# Substitutions in an antibody Fv against a Cupriavidus OB-fold protein

The starting design was an antibody Fv modelled against a bacterial OB-fold domain-containing protein from Cupriavidus. All structures and binding outcomes here were predicted computationally; none was measured.

Target: MQRILTTTALAAALGLSAAGASAQYTGPSTVPVMTVKALQADGKDDQQAVLRGKIVSSVGDERYLFSDGTGQIKVKIKARTWPAQKPVDAQTTVELVGEYDKELIGESHFDVKEIRLP

Starting design: VH: QVQLPESGPRLVKPSETLSLTCSVSGESISNRNYAWTWIRQHPGKGLEWIGNILSSGSTNYSPSLKTRLTISIDTSKNQFYLRLNSATAADTAVYYCARGNYDPDLPYPLMMGIAVWGQGTTVTVSS VL: DIVMTQSPLSLPVTPGEPASISCRSSQSLDDSDGGNQVDWYLQKPGQSPQLLIYLISVRASGVPDRFSGSGSGTYFTLKISRVEAEDVGVYYCMQVSPTTGTFGQGTKVEIK

This is the structural model for those sequences.
Amino acid sequence: MQRILTTTALAAALGLSAAGASAQYTGPSTVPVMTVKALQADGKDDQQAVLRGKIVSSVGDERYLFSDGTGQIKVKIKARTWPAQKPVDAQTTVELVGEYDKELIGESHFDVKEIRLP
Amino acid sequence: QVQLPESGPRLVKPSETLSLTCSVSGESISNRNYAWTWIRQHPGKGLEWIGNILSSGSTNYSPSLKTRLTISIDTSKNQFYLRLNSATAADTAVYYCARGNYDPDLPYPLMMGIAVWGQGTTVTVSS
Amino acid sequence: DIVMTQSPLSLPVTPGEPASISCRSSQSLDDSDGGNQVDWYLQKPGQSPQLLIYLISVRASGVPDRFSGSGSGTYFTLKISRVEAEDVGVYYCMQVSPTTGTFGQGTKVEIK
């Protein structure tokens, strides 16, 4: 029985699929909720995912460390992607919507397209 | 201001139970985001993690103490407790209660530092 | 279980100079289930320990930026870019998870 953890992740995604104020579509999403560990182990280049965890520290050049307790991954967050008027620090839980940039040379990272505050 | 005074007998006879209370003031002990922790420091030595209790009531113990150790919580009194059975001279130490940040809602729970400490209380195990 | 080994155990310093303390875990923390992390604590003379760094590299609130943490795998470092007289005391690394905790032996930092 392969990928029982994948089935569990899909069940968690169903519990987390919610329409935000900025998102007009309220039906199911095909973008899976994944753990950092699963993304790093099985993720493909350009794979879309939702990660839930904390932005732990800035490492400069619009890059940050992100942890969900299963692992750590570098994330790229452009300045305009941050929530307006809502501070985010190392203790704030976020959902990061984005895609995995798998590198053959150098570190792989996660390109963040949207930050959701649960 | 959050404070975590430790209290209990300062002298314990060998084979008896070492019992301590941590009284939490300035916030509710029921907050889901904290791990209520006991740490000790033997004379002239370093720190030793004893264990914790989460707001759920779940307990986690150092393997070396597990068979003698009970940590419990009373939310109505805003207190948590340490009991260490069958005390020996090796249990002589300064005992600290402390509050760790704990996020239970992540894919795996994450500890984010033990930021608030009691002042410590010395317990001597001697005849 | 995980053992944390600090080096050096005694570190005499001159104010204004940098200092570095290392901590080695008995097994890699990168791949362990259970959210293993590394914290750093300072115990000043006569005081309770205080948190300096958590999650390997995140400074706790109020900690000066001369303190930095780094590391991965089995090797972790606390650096003080310019030591001040108030930085004396015993520094501890700690492996920590929701269910476990292990301190290193401590590094005594003192003015020479």

Numbering is sequential along each chain. Binder residues are marked VH or VL, and unmarked residues are the target's.

CDR-H3 lay across the target's Arg52–Lys54 strand and Asp68–Gly69 loop, with VH Asp103 salt-bridged to Lys54 and VH Tyr108 hydrogen-bonded to Asp68, backbone to backbone. VL Asp33 paired with helical Lys37, while VL Leu55 and VL Val58 rested on Val56. Each mutant was compared with its parent, the best design so far.

## 1. VH P107Q

VH Pro107, in CDR-H3, packed against Thr35 and Asp68. With glutamine there, the binder was predicted to bind far less readily and had no reliable pose. Proline probably both supplied a compact contact and braced the neighbouring backbone against Asp68.

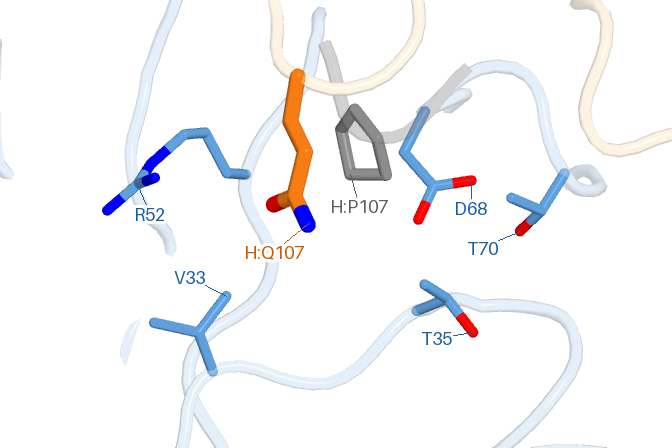
VH P107Q near Thr35 and Asp68, with the old side chain gray, the new one orange and target residues blue. Throughout, dashed lines are the polar contacts of just the one model drawn; some don't hold up in repeat predictions, and the text doesn't count them.

## 2. VH P104E + M111T

Neither VH Pro104 nor VH Met111, both in CDR-H3, touched the target consistently. Predicted affinity came out about even with the parent, which was retained. The new residues also made no steady contact, which may explain the tolerance, though VH Leu110 gained packing against Ser67.

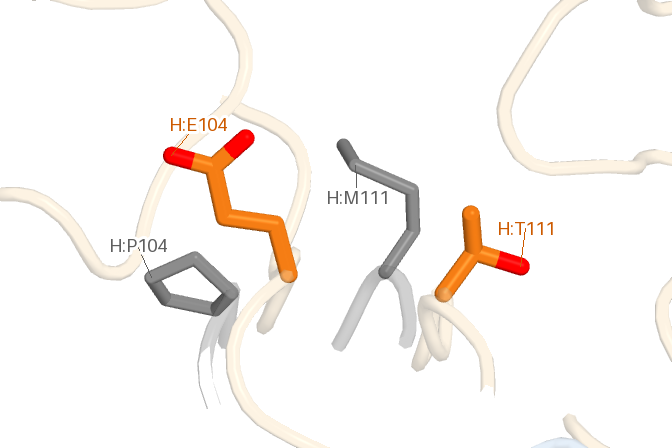
VH P104E + M111T, with no target residue close enough to draw.

## 3. VH P104G

This mutant changed only the non-contacting VH Pro104. Its predicted binding was superior, and it became the parent. The glycine made no steady contact either. Elsewhere, VL Leu55 gained a backbone hydrogen bond to Gln72, while the VH Asp103 bond to Thr93 and VH Leu106 packing on Lys54 disappeared. Extra loop freedom may have helped, but the contacts did not explain the gain.

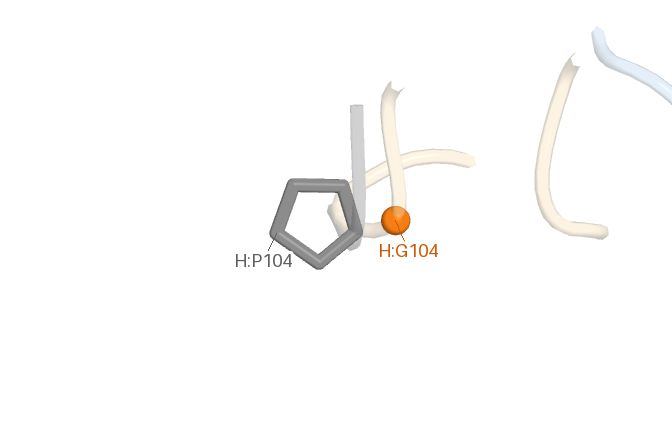
VH P104G, with no target residue within drawing range.

## 4. VH D105Y + L106G and VL S32N + L55F

VH Asp105 and VL Ser32 made backbone hydrogen bonds to Arg52 and Lys37, respectively. VH Leu106 packed on Asp68, and VL Leu55 met Val56 and Gln72. The mutant was predicted to underperform the parent badly, with no dependable pose. Stripping one leucine's side chain and enlarging the other could have spoiled the fit, though no substitution was isolated.

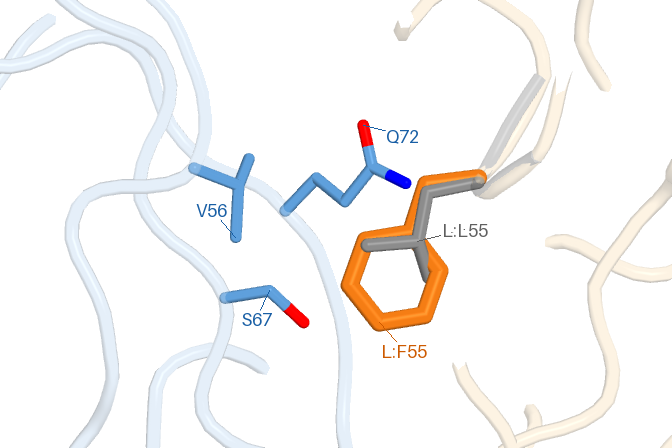
VL L55F near Val56 and Gln72, with the mutant laid onto the parent's pose.

## 5. VH L106N + M112Y

VH Leu106 lay against Asp68, and VH Met112 against Lys54. The modelled binder now bound far less readily and could not be placed with confidence. Polar asparagine may have packed poorly, or rigid tyrosine may have fitted Lys54 less well than flexible methionine.

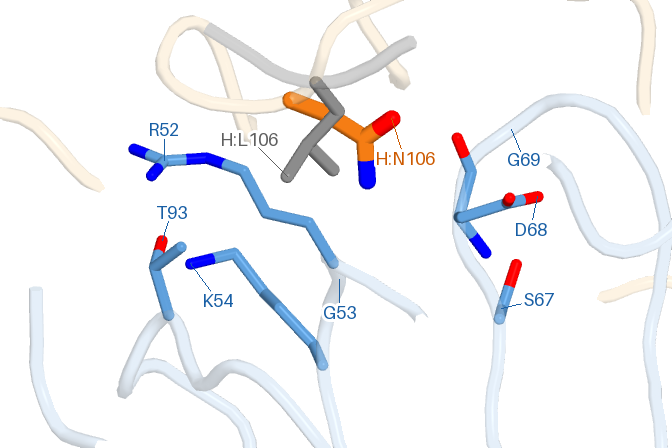
VH L106N near Gly53, Lys54 and Asp68.

## 6. VH M112H + VL G35N

VH Met112 packed on Lys54, while VL Gly35 in CDR-L1 grazed Gly69 and Thr70. Predicted affinity came out far behind the parent, and the pose was uncertain. Histidine may have been a poor partner for the lysine's hydrocarbon stem, or asparagine may have crowded the target loop.

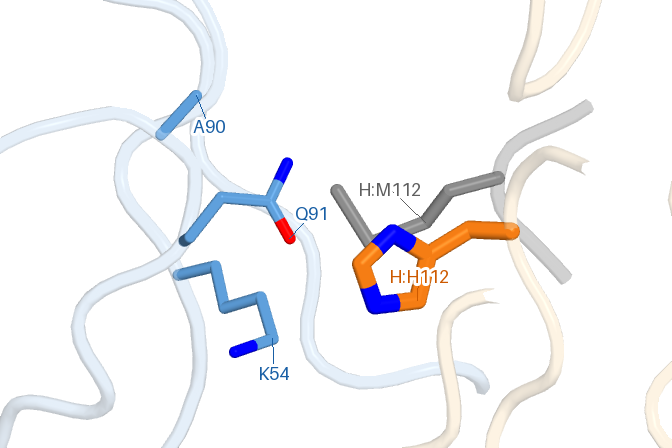
VH M112H near Lys54, Ala90 and Gln91.

## 7. VH L110F and VL G34Y + Q37F + I56N

VH Leu110 packed on Gly69. The others made only glancing contacts: VL Gly34 with Gly69, VL Gln37 with Gly69 and Gln72, and VL Ile56 with Gln72. Predicted binding was inferior to the parent's.

VH Phe110 packed on Lys54, Asp68 and Gly69, and VL Phe37 on Gly69 and Gln72. VL Tyr34 found no steady partner, and VL Asn56 still grazed Gln72. Although VH Tyr108 reached Thr35, VH Pro107 lost its packing and VH Asp105 its bond to Arg52. The added bulk seemed to displace established CDR-H3 contacts.

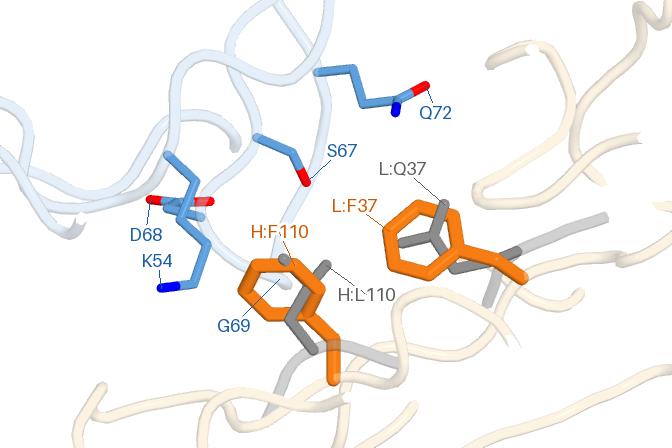
VH L110F and VL Q37F near Lys54, Asp68, Gly69 and Gln72.

## 8. VH P107I + VL S32G

VH Pro107 rested on Thr35 and Asp68, and VL Ser32 made a backbone hydrogen bond to Lys37. The mutant was predicted to fall far short of the parent and had no convincing pose. Together with P107Q, this suggested that proline's shape mattered beyond its hydrophobicity, although the glycine could also have loosened CDR-L1.

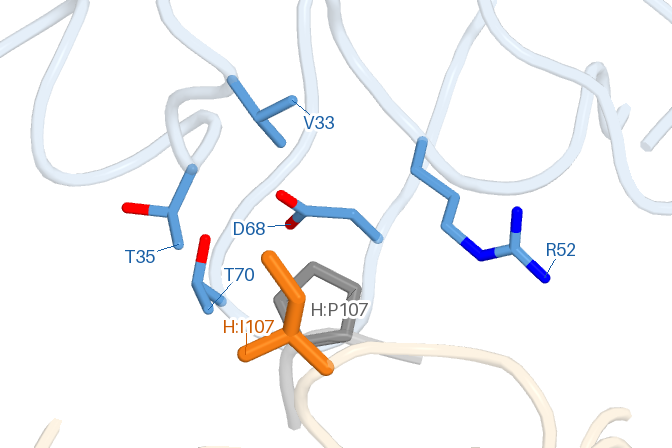
VH P107I near Thr35 and Asp68.

## 9. VL D33K

In this parent, VL Asp33 only brushed Lys37. With its charge reversed, the binder was predicted to bind far less readily, and no reliable pose emerged. Repulsion from Lys37 was plausible, though such a penalty could depend on how the surrounding loop sat.

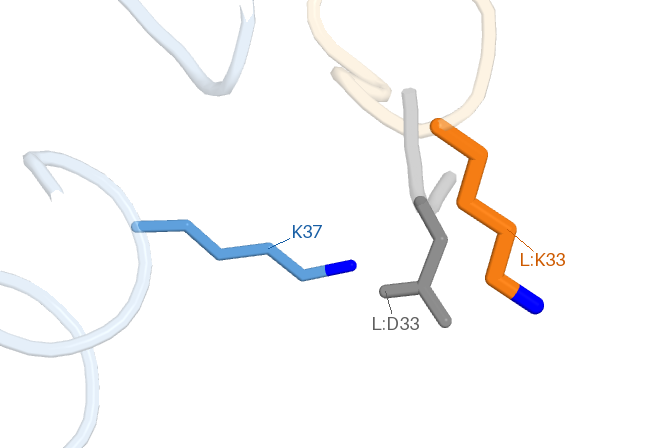
VL D33K near Lys37.

## 10. VH L106I and VL G35W + L55I + V58I

VH Leu106 packed on Asp68, and VL Gly35 skimmed Gly69 and Thr70. In CDR-L2, VL Leu55 met Val56 and Gln72, while VL Val58 met Val56 and Ser57. Predicted affinity came out far behind, without a trustworthy pose. Tryptophan in place of glycine was the likeliest clash, but the isoleucines also changed the packing shapes.

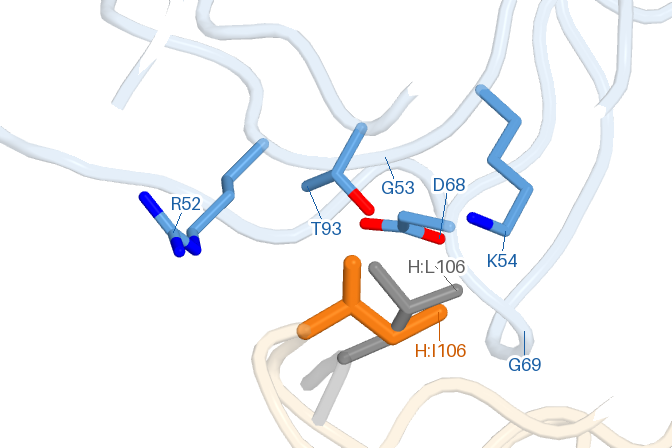
VH L106I near Gly53, Lys54 and Asp68.

## 11. VH N101P + VL S97D

Neither VH Asn101 in CDR-H3 nor VL Ser97 in CDR-L3 had a steady target contact. The mutant's predicted binding was superior, and both substitutions were carried forward.

VH Pro101 packed on Gln91, while VL Asp97 made no steady contact. VH Asp103 regained Thr93, VH Leu106 regained Lys54, and VH Met112 reached Ala90. Proline may have steadied CDR-H3, but its contribution was not separated from the aspartate's.

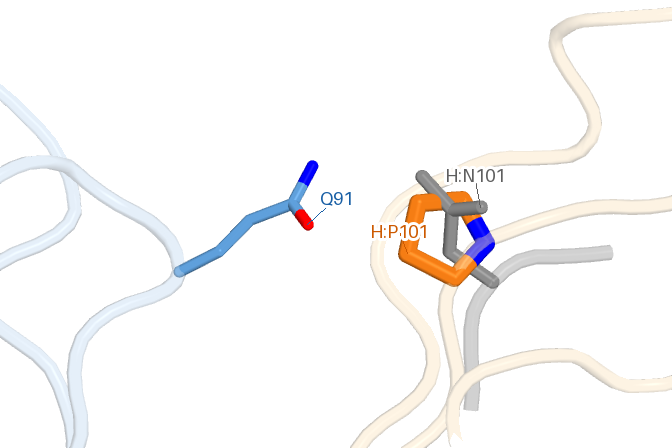
VH N101P near Gln91.

## 12. VH L110F + M112N + A115G and VL Q37F

VH Leu110 packed on Lys54, Ser67 and Gly69, and VH Met112 on Lys54 and Ala90. VH Ala115 had no steady contact, while VL Gln37 hydrogen-bonded to the Gly69 backbone. The mutant was predicted to underperform the parent severely, and its pose was unresolved. Both phenylalanines had been in mutant 7, which retained a pose, so losing methionine's nonpolar packing may have added to their cost.

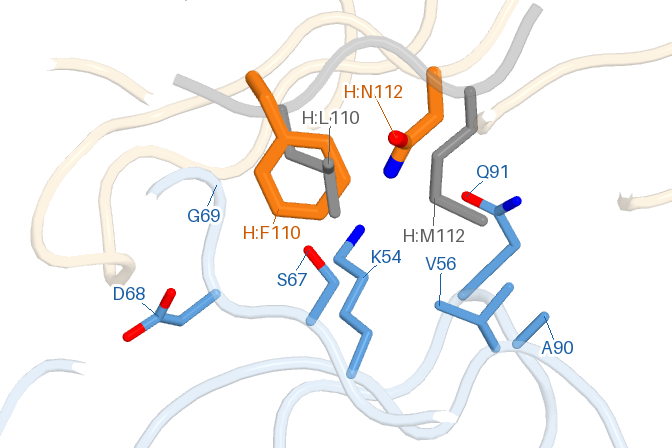
VH L110F + M112N near Lys54, Ser67, Gly69 and Ala90.

## 13. VH D105G + VL Y54N

VH Asp105 made a backbone hydrogen bond to Arg52, and framework VL Tyr54 lightly touched Val56. The binder was now predicted to bind far less readily and lacked a dependable pose. A second glycine beside VH Gly104 may have left CDR-H3 too loose, or removing the tyrosine may have weakened support for the loops.

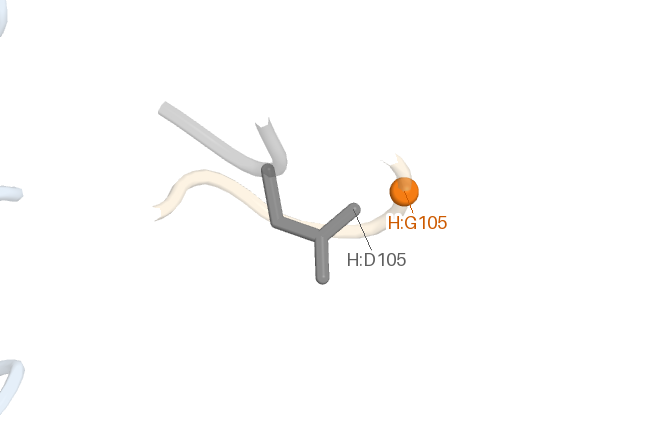
VH D105G, with the mutant laid onto the parent's pose and no target residue close enough to draw.

## 14. VH D103Y + A115D and VL D33K + N36Q

VH Asp103 packed and formed a salt bridge with Lys54, and hydrogen-bonded to Thr93. VH Ala115 had no steady partner. VL Asp33 brushed Lys37, Gly69 and Thr70, and VL Asn36 made a backbone hydrogen bond to Gln72. Predicted affinity came out ahead, making this mutant the parent.

VH Tyr103 packed on Lys54 and Gln91, and VH Asp115 made no steady contact. VL Lys33 grazed Lys37 and Thr70, while VL Gln36 kept the Gln72 bond. VH Asp105 gained a salt bridge to Arg52, and VL Gly35 bonded to Gly69 and Thr70, backbone to backbone. These gains apparently outweighed the loss of the VH Asp103 polar contacts and of links from VH Met112 to Ala90, VL Asp31 to Lys37 and VL Gln37 to Gly69.

No substitution could take sole credit. VL D33K, costly alone in mutant 9, was accommodated here, perhaps because CDR-L1 sat differently.

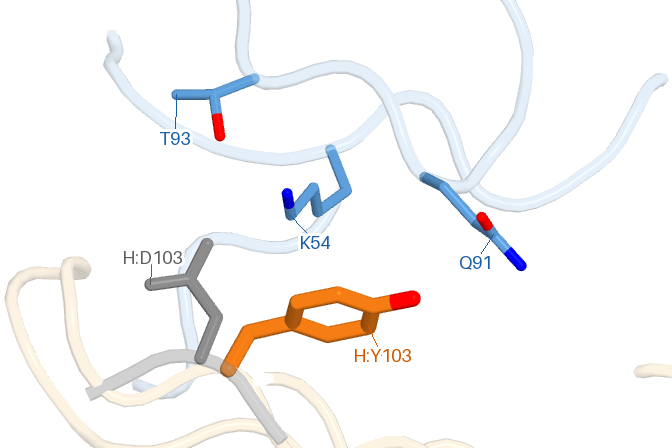
VH D103Y near Lys54, Gln91 and Thr93.

## 15. VH Y103D + L106F

VH Tyr103 packed on Lys54 and Gln91, and VH Leu106 on Gly53, Lys54 and Asp68. Predicted binding was greatly inferior to the parent's.

VH Asp103 restored its Lys54 salt bridge, VH Phe106 packed on Arg52, Gly53, Lys54 and Thr93, and VL Leu55 regained its Gln72 bond. However, VH Pro107 lost its packing and VH Tyr108 its Asp68 bond. Earlier parents had tolerated the aspartate, suggesting that phenylalanine pulled the loop away from Asp68.

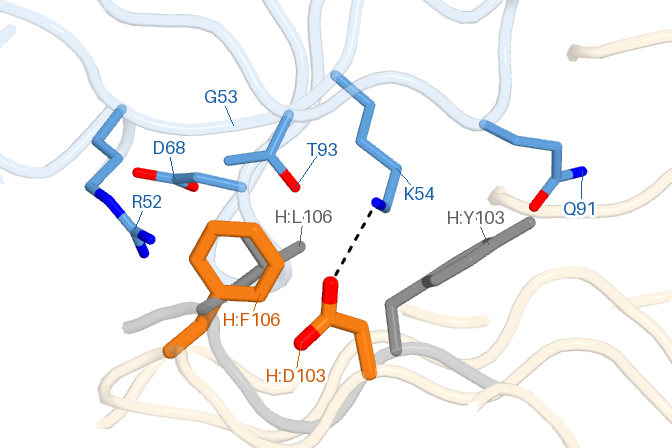
VH Y103D + L106F near Arg52, Lys54, Asp68 and Thr93.

## 16. VH Y108R

VH Tyr108 bonded to the Asp68 backbone and packed on Gly69 and Thr70. The mutant was predicted to underperform the parent. Arginine kept those contacts, but VL Gly35 lost its Gly69 bond, and the Lys37 bond passed from VL Ser32 to VL Asp31. The aromatic ring may have helped seat CDR-L1.

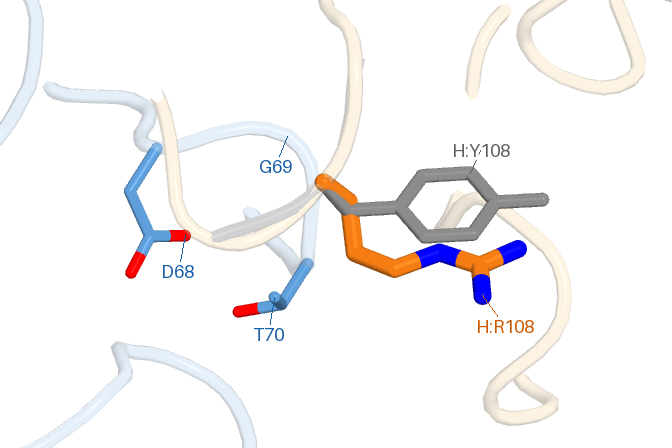
VH Y108R near Asp68, Gly69 and Thr70.

## 17. VH P109F + VL G35A

VH Pro109 skimmed Gly69, while VL Gly35 bonded to the backbones of Gly69 and Thr70. The modelled binder now bound far less readily, with no reliable pose. Even a methyl group may have obstructed this close approach, though replacing proline could also have reshaped CDR-H3.

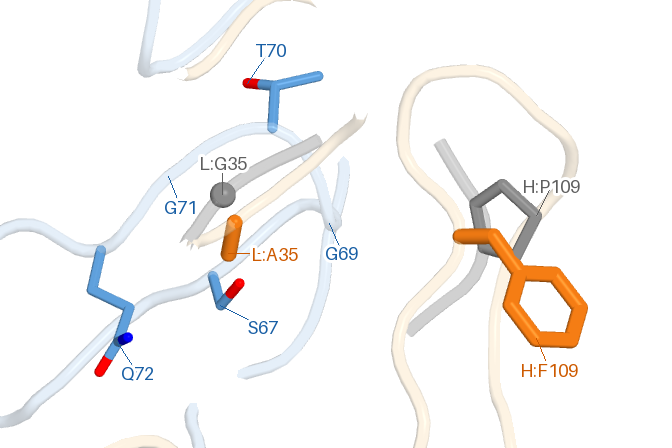
VH P109F and VL G35A near Gly69 and Thr70, with the mutant laid onto the parent's pose.

## The best design and what the target favored

Mutant 14 was the best overall, with a confidently modelled interface and far better predicted binding than the start. It carried VH N101P + D103Y + P104G + A115D and VL D33K + N36Q + S97D.

Final design: VH: QVQLPESGPRLVKPSETLSLTCSVSGESISNRNYAWTWIRQHPGKGLEWIGNILSSGSTNYSPSLKTRLTISIDTSKNQFYLRLNSATAADTAVYYCARGPYYGDLPYPLMMGIDVWGQGTTVTVSS VL: DIVMTQSPLSLPVTPGEPASISCRSSQSLDDSKGGQQVDWYLQKPGQSPQLLIYLISVRASGVPDRFSGSGSGTYFTLKISRVEAEDVGVYYCMQVDPTTGTFGQGTKVEIK

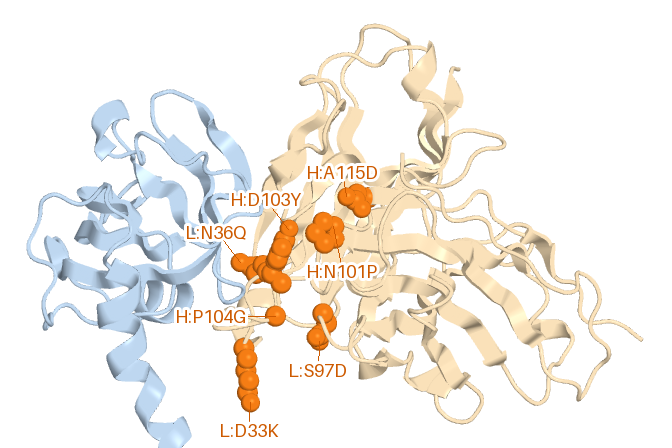
The final complex, with the target pale blue, the binder pale orange and side chains differing from the start as orange spheres.

The predictions favored a close backbone fit to the target's Asp68–Thr70 loop, with proline at VH 107, tyrosine at VH 108 and glycine at VL 35. Around Lys54 they favored aliphatic packing from VH Leu106, VH Leu110 and VH Met112; a salt bridge was dispensable in the design carrying VH Tyr103. VH Asp105 supplied an acid for Arg52, VL Leu55 and VL Val58 covered Val56, and VL Ser32 and VL Gln36 made backbone hydrogen bonds to Lys37 and Gln72.

Changes to avoid were replacing VH Pro107 or VH Tyr108, any side chain at VL 35, aromatics at VH 106 or 110, and polar replacements for VH Met112. Only the first two were tested alone. Positions without steady contacts offered more room for change, while new packing was disfavored when it cost the hold on Asp68.